# Tuning a nanobody against a phage tail assembly chaperone

A helical methionine sat at the heart of the binding site on this target, a tail assembly chaperone from unclassified Caudoviricetes, with the tip of the starting nanobody's CDR3 loop gathered around it. All structures and binding outcomes described here came from computation, not from measurement.

Target sequence, possibly one domain of the protein: MAKDKAKKKKTFTRKGVKRYGMVEFTTPIYEESFVFPATKHLSQKIAMSLDEGKFKVLYDWLRDAGVTEEEIEAFAALDGEETREFMEAWGAGQVATLPKS

Starting nanobody, numbered sequentially rather than by an antibody scheme: QVQLQESGGGLVQAGGSLKLSCTASGLIENINAMGWFRQIARKKREFVASIKSISGKINYLDSVKGRFIISRDDAKNTLYLQMNSLKPEDTAVYYCAAGLSFYGADDEKDYKYWGQGTQVTVSS

Structure prediction before any mutation:
């Protein structure tokens, strides 16, 4: 049996638990409120992806942060002007208690 | 609520330079973009330059590219606009703006908070 001499792959592990502060906000488009991570938690990877017009990384991050598929689908359905209003409401959102379910 | 205070405007000869400053205070942790706009007399307010908070992406109006430099000092919560090789057509009231959206940064509609404006006058 030949043992591979390749170097051990370096991985990076956070020293602590990443916790997202969540905000709650409403929009004029939907009666329901949204609970999203505060925008200050956006990574450089997401911000650069959005500069290229690619939203998939943002949606994946929202899923990982516990945002429901219903909320993500509602957000993804918006046109350009509605998206601008949504983003403004998100940025102005109030600190929320994490959902208990 | 975010408050913005501009300074650094004034009268300058064509070919000269000015540096504008804009200090942000209040709930500034939610600002995702900052920019400069200008109001030339009897015209609509136009975009000049922007910088996004997280990615650091910078955009300029084509006519100022290479002459104006936008920058930030995050420790001081201050946005700058270094204006070089000034021309009489740069004469305007310059406004600092801050936006909560990270969707765009080049349109007036992307910004929620605005300063009072500072006059820049470039004489020939």
């Amino acid at each position: 049996m030949a043992k591979d001499k390749a170097k051990k792959k370096k991985t990076f592990t956070r020293k602590g638990v990443k916790r997202y502060g969540m905000v709650e906000f409403t929009t004029p488009i939907y009666e329901e409120s949204f609970v999203f991570p505060a925008t200050k938690h956006l990574s450089q990877k997401i911000a650069m992806s959005l500069d290229e017009g690619k939203f998939k990384v943002l949606y994946d991050w929202l899923r990982d942060a516990g945002v429901t598929e219903e909320e993500i689908e509602a957000f993804a359905a918006l046109d350009g002007e509605e998206t601008r209003e949504f983003m403004e409401a998100w940025g102005a959102g109030q600190v929320a208690t994490l959902p208990k379910s | 609520q975010v408050q913005l205070q501009e300074s650094g405007g004034g009268l300058v000869q064509a070919g000269g330079s000015l540096k504008l400053s804009c200090t942000a205070s209040g709930l500034i942790e939610n600002i995702n973009a900052m920019g400069w706009f200008r109001q030339i007399a009897r015209k609509k307010r136009e975009f000049v330059a922007s910088i996004k908070s997280i990615s650091g992406k910078i955009n300029y109006l084509d006519s100022v590219k290479g002459r104006f430099i936008i920058s930030r000092d995050d420790a001081k919560n201050t946005l700058y606009l270094q204006m070089n090789s000034l021309k009489p057509e740069d004469t305007a009231v310059y406004y600092c703006a801050a936006g909560l959206s990270f969707y765009g940064a080049d349109d007036e509609k992307d910004y929620k908070y605005w300063g009072q404006g500072t006059q820049v006058t470039v004489s020939s």

Initially, the nanobody's Ser101, Phe102 and Tyr103 all lay against that methionine, Met87. CDR2 met the target around Ala47 and Asp51, while CDR1 reached its Lys40 and Gly91. Each variant was built on the running best and compared with it.

## CDR2 and CDR3 on the target's helices

L100I/S101L, in CDR3, scored below the starting design. Leu100 had rested on the target's Gly91 and Ala92, and Ser101 on Met87, but the variant could not be placed reliably. Branching near the backbone at 100 or extra bulk at 101 may have crowded the helix. Both swaps were dropped.

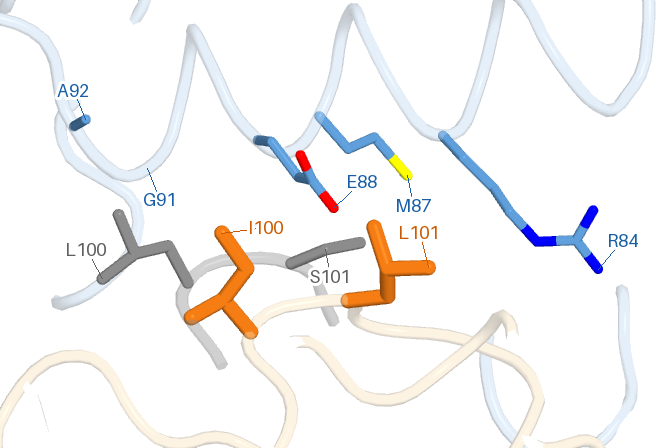
L100I/S101L near the target's Met87, Gly91 and Ala92, with old side chains in gray, new ones in orange and target residues in blue. Only one of the repeated predictions is pictured each time, with dashes for its possible hydrogen bonds; the discussion ignores those that don't recur across predictions.

With S55G, predicted binding was weaker. In CDR2, Ser55 had fitted against the target's Ala47 and Met48 and hydrogen-bonded to Asp51. The variant had no dependable pose, but glycine lacks a side chain to do either job, which probably explains the loss. Serine stayed.

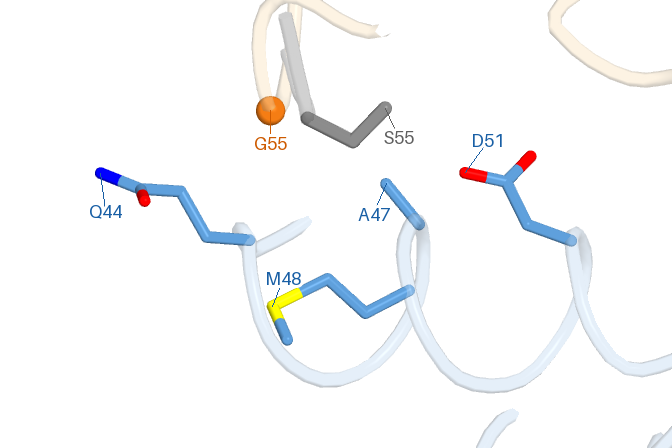
S55G beside the target's Ala47, Met48 and Asp51.

G99S outperformed the starting design in silico and became the running best. Gly99 in CDR3 had made no lasting contact, whereas serine hydrogen-bonded to the target's Glu88. The nanobody's Leu100 backbone and Ser101 also engaged that glutamate. A small hydroxyl suits a carboxylate, and here it seemed to settle the neighboring loop as well.

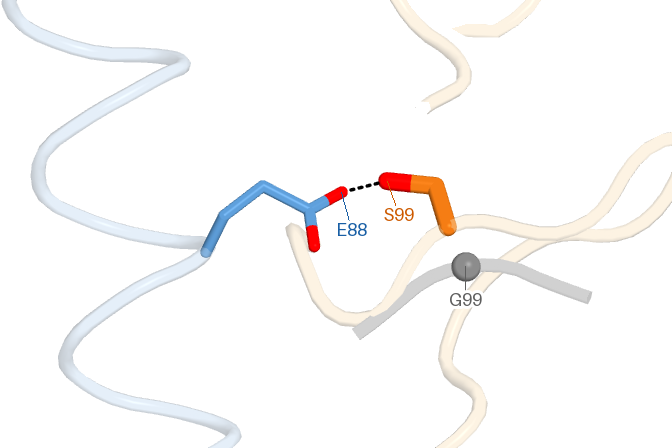
G99S with the target's Glu88.

## CDR1 and CDR3 around the target's Gly91

N30E/K109E was a far poorer predicted binder and was discarded. Asn30 in CDR1 had hydrogen-bonded to the backbone of the target's Gly91, while Lys109 in CDR3 only grazed Arg84. No trustworthy pose emerged. Glutamate cannot donate a hydrogen bond as asparagine does, and added negative charge may have been unwelcome near the target's Glu81.

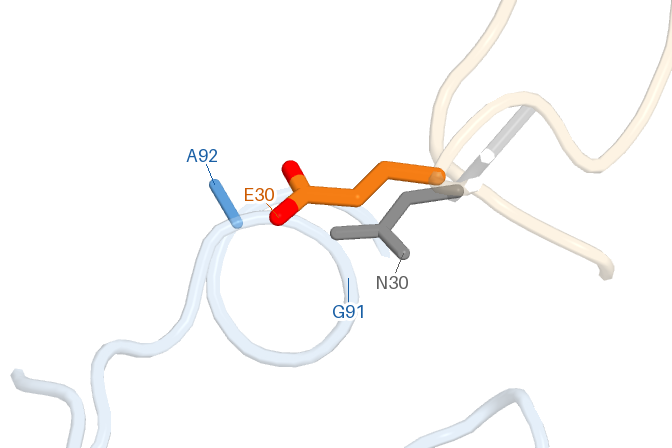
N30E next to the target's Gly91 and Ala92.

L100Y was expected to enhance affinity and was carried forward. Tyrosine kept leucine's backbone hydrogen bond to the target's Glu88 and its contact with Gly91 and Ala92, and also lay against Glu88. Such small helix residues leave a flat surface that a ring probably covers well. Elsewhere, the nanobody's Glu29 regained a salt bridge to Lys40, and Tyr103 lost touch with Thr83.

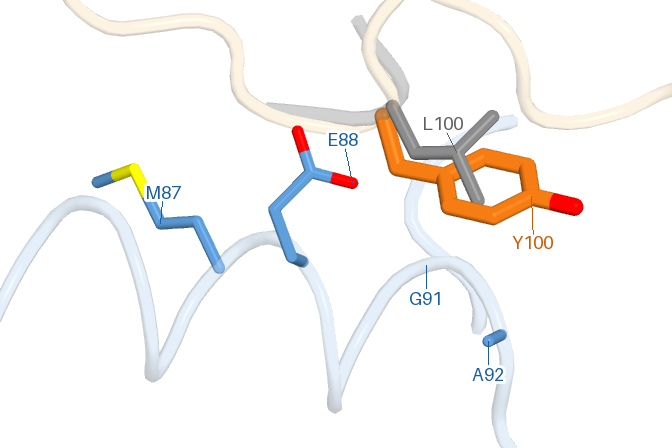
L100Y over the target's Glu88, Gly91 and Ala92.

L27S/S99D/Y103Q underperformed the running best in silico and was set aside. Ser27 in CDR1 gave up leucine's contact with the target's Ala92. Asp99 formed a salt bridge with Arg84, but put a like charge beside Glu88, where serine had hydrogen-bonded. Gln103 still touched the target's Phe55 and reached Thr83 and Arg84, yet left Met87.

The nanobody's Asn30 gained a hydrogen bond to Thr39, but Tyr100 lost its backbone bond to Glu88, and Phe102 withdrew from Leu58 and Trp90. The new polar contacts apparently did not repay the repulsion and lost hydrophobic packing.

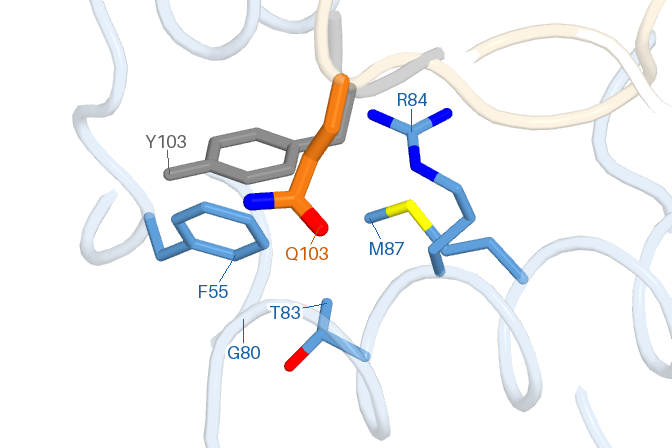
Y103Q among the target's Phe55, Thr83, Arg84 and Met87.

Predicted binding was much weaker for S99G/Y100F/S101A, which was not kept. Each swap removed a hydroxyl from the CDR3 stretch that gripped the target's Glu88, and the variant found no convincing pose. Losing the Ser99 hydrogen bond probably contributed, but the other two swaps could not be judged separately.

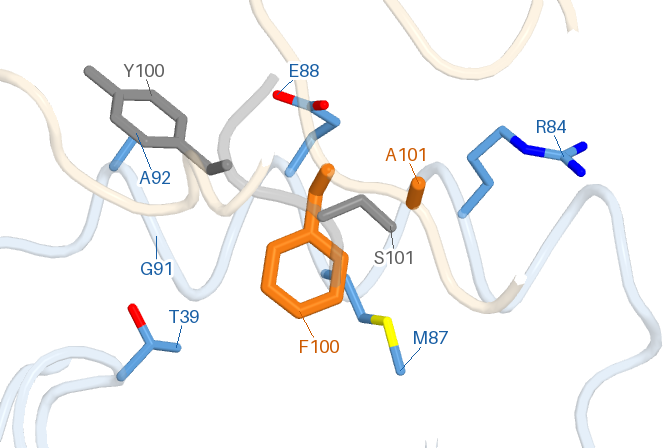
Y100F/S101A laid onto the earlier design's pose, near the target's Met87, Glu88 and Gly91.

E29Y/N30Y scored far below the running best and was dropped. Glu29 had paired with the target's Lys40, and Asn30 had hydrogen-bonded to the backbones of Lys40 and Gly91. The variant's placement was uncertain. Two large, neutral rings were presumably poor substitutes for a charge and a compact amide.

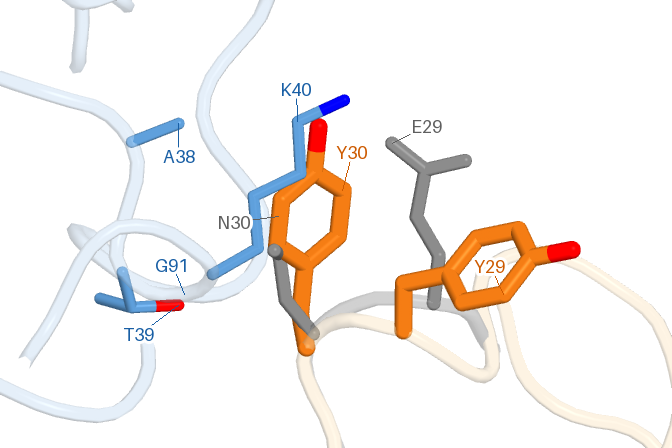
E29Y/N30Y by the target's Thr39, Lys40 and Gly91.

L27I/Y100E was expected to reduce affinity sharply, so both original residues stayed. Leu27 had touched the target's Ala92, and Tyr100 had covered Glu88, Gly91 and Ala92. Without a reliable pose the cause was unclear, though trading the ring for an acid beside Glu88 seemed likelier to hurt than exchanging leucine for its isomer.

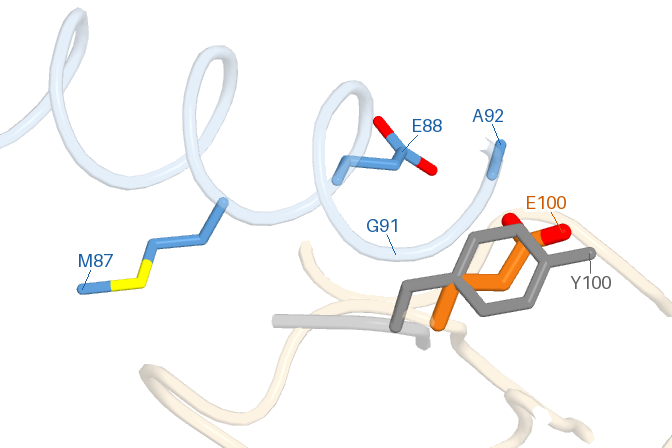
Y100E near the target's Glu88, Gly91 and Ala92.

## The target's hydrophobic patch and its rim

Y103L/D106T, both in CDR3, was a better predicted binder and became the running best. Leu103 kept tyrosine's contacts with the target's Phe55 and Met87 and added Thr83, suggesting that a compact nonpolar side chain suited this patch. Position 106 made no persistent contact either way, but removing its charge could also have mattered.

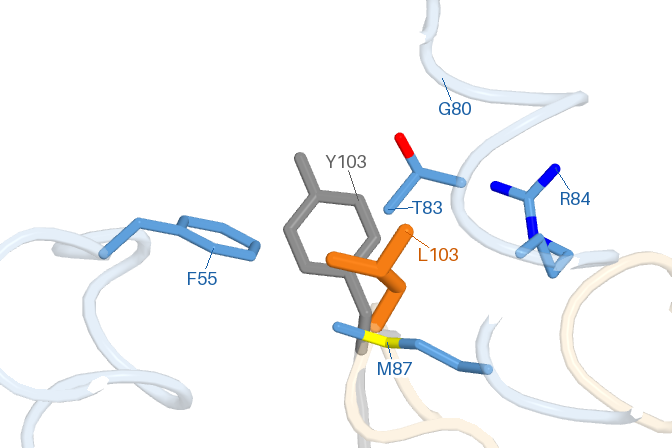
Y103L against the target's Phe55, Thr83 and Met87.

S53T/S99T scored above the running best and replaced it. Thr99 preserved serine's hydrogen bond to the target's Glu88, and position 53 in CDR2 stayed clear of the target. The contacts did not explain the gain.

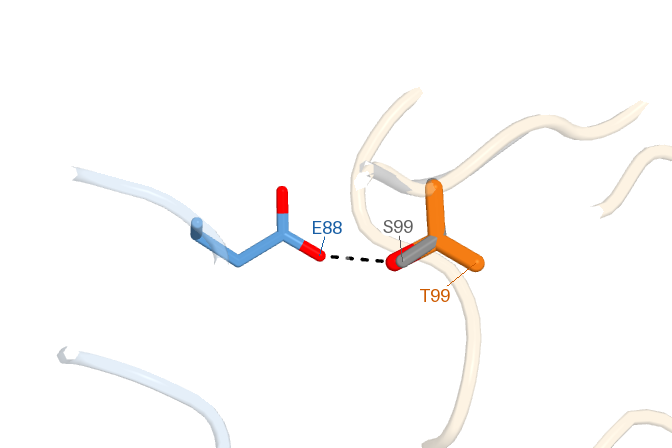
S99T with the target's Glu88.

I54V/K112D underperformed by a wide margin in silico and was discarded. In CDR2, the shorter Val54 still met the target's Gln44 and Ala47 but no longer reached Leu42. In CDR3, Asp112 lay against Glu88 as lysine had, now with a like charge. The nanobody's Tyr113 gained a hydrogen bond to Glu88, while Thr99 lost its own and Leu103 left Arg84. Both lost packing and repulsion were plausible causes.

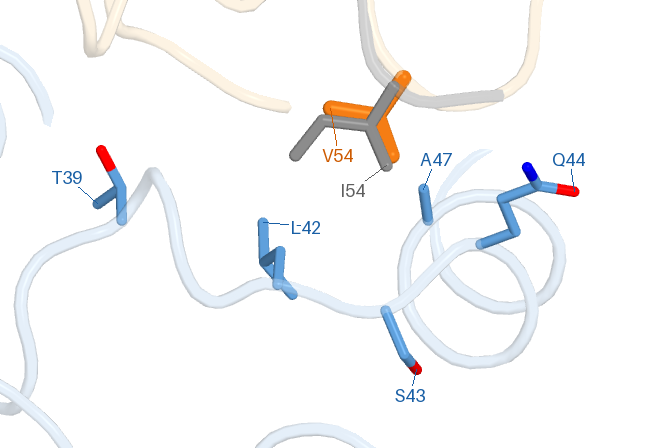
I54V beside the target's Leu42, Gln44 and Ala47.

## The target's Glu81 and Arg84, and the Asp51 edge

For I28V/A105G/K109R, predicted binding was weaker, and the running best stood. Neither position 28 in CDR1 nor 105 in CDR3 held the target before or after, and Arg109 merely brushed the target's Arg84, as lysine had. The nanobody's Leu103 lost contact with Arg84, but the contacts offered little other explanation.

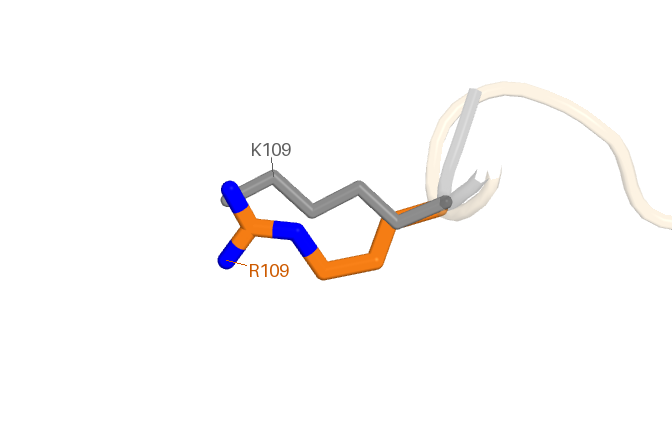
K109R, with no target residue close enough to be drawn.

A33G/T99S/K109R outperformed the running best in silico and was carried forward. This time Arg109 formed a salt bridge with the target's Glu81 and lay against Arg84 despite their like charges. Ser99 kept the hydrogen bond to Glu88, and position 33 in CDR1 remained out of contact. The nanobody's Asn32 gained a hydrogen bond to Thr39, while Asn30 let go of Lys40, and Leu103 of Thr83 and Arg84.

Since K109R had also appeared in the previous variant, any benefit seemed to depend on its neighbors. Glycine at 33 may have let the loops shift.

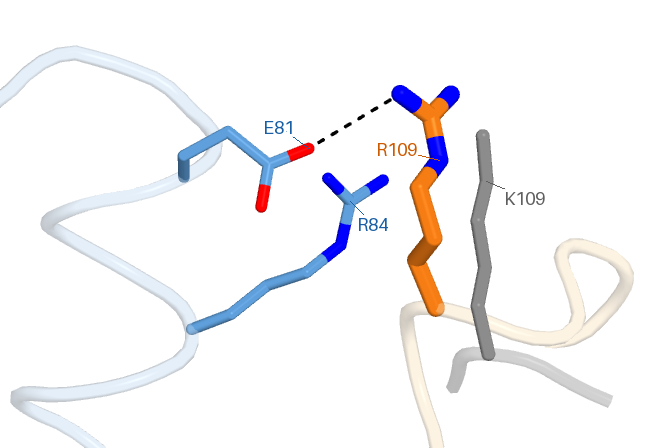
K109R with the target's Glu81 and Arg84.

Y100L/T106D/R109K, which restored three starting residues, was a much poorer predicted binder and was dropped. Leu100 kept the backbone bond to the target's Glu88 but no longer packed against that residue. Lys109 touched Arg84 without bridging to Glu81, and Asp106 made no lasting contact. The result agreed with the earlier gain from tyrosine, though all three swaps could have contributed.

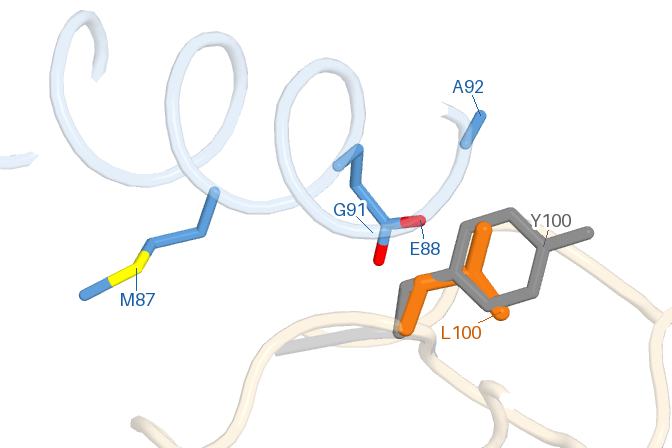
Y100L over the target's Glu88, Gly91 and Ala92.

R109I/D110P was expected to reduce affinity greatly and was not kept. Ile109 still touched the target's Arg84 but could not pair with Glu81. Pro110 gave up aspartate's salt bridge with Arg84 and may have distorted CDR3. The nanobody's Leu27, Asn30 and Leu103 recovered earlier contacts, while Asn32 lost Thr39. Modest gains apparently could not replace the charge pairing.

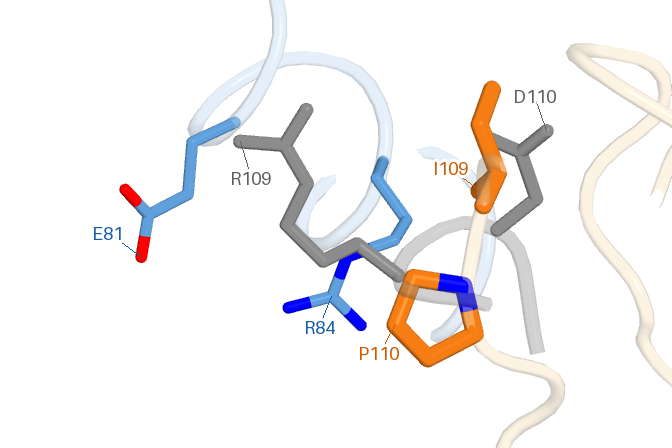
R109I/D110P by the target's Glu81 and Arg84.

S55N/R109K scored far below the running best and was set aside. Asn55 still hydrogen-bonded to the target's Asp51 but lost serine's fit against Ala47 and Met48. The nanobody's Lys57 also left Asp51, although Leu27 returned to Ala92. Lys109 made a backbone hydrogen bond with Arg84 but missed Glu81. Either swap could have driven the decline.

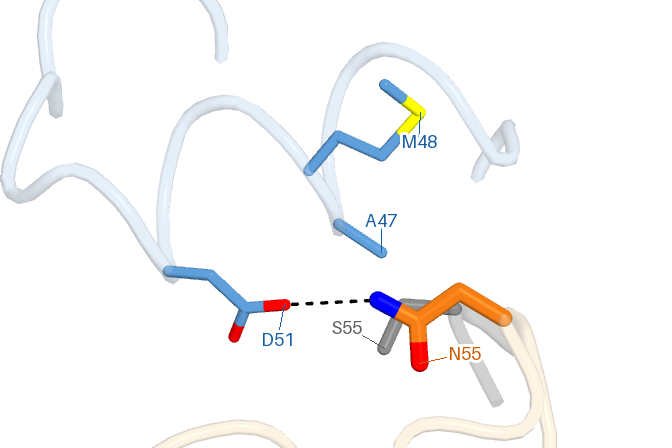
S55N beside the target's Ala47, Met48 and Asp51.

## What the target wants from a binder

The best design overall carried A33G/S53T/G99S/L100Y/Y103L/D106T/K109R. Its predicted binding was far stronger than the starting design's, and its interface was modelled with confidence.

Final sequence: QVQLQESGGGLVQAGGSLKLSCTASGLIENINGMGWFRQIARKKREFVASIKTISGKINYLDSVKGRFIISRDDAKNTLYLQMNSLKPEDTAVYYCAASYSFLGATDERDYKYWGQGTQVTVSS

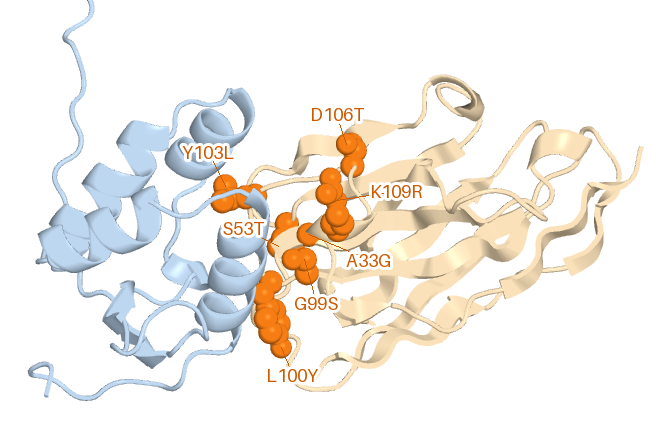
The whole final complex, with the target in pale blue, the nanobody in pale orange and side chains that differ from the start as orange spheres.

The predictions favored a nonpolar CDR3 tip around the target's Met87, with Leu103 against Phe55 and Phe102 reaching Leu42, Leu50, Leu58 and Trp90, although Phe102 was never varied. Beside it, they favored serine or threonine at 99 to bond with Glu88, and tyrosine at 100 to cover Gly91 and Ala92. Those two positions had the clearest evidence, because single swaps improved each.

At the rim, the best design matched charges: its Glu29 with the target's Lys40, Lys52 with Asp51, Asp107 and Asp110 with Arg84, and Arg109 with Glu81, a pairing that depended on the surrounding sequence. The predictions also favored keeping the amide of Asn30, the reach of Ile54 and the small hydroxyl of Ser55.

They disfavored acids at 99, 100 or 112 near the target's Glu88, bulky rings at 29 and 30, and loss of the charges at 109 and 110. These warnings came from combined swaps, so they applied more firmly to the combinations than to any one residue.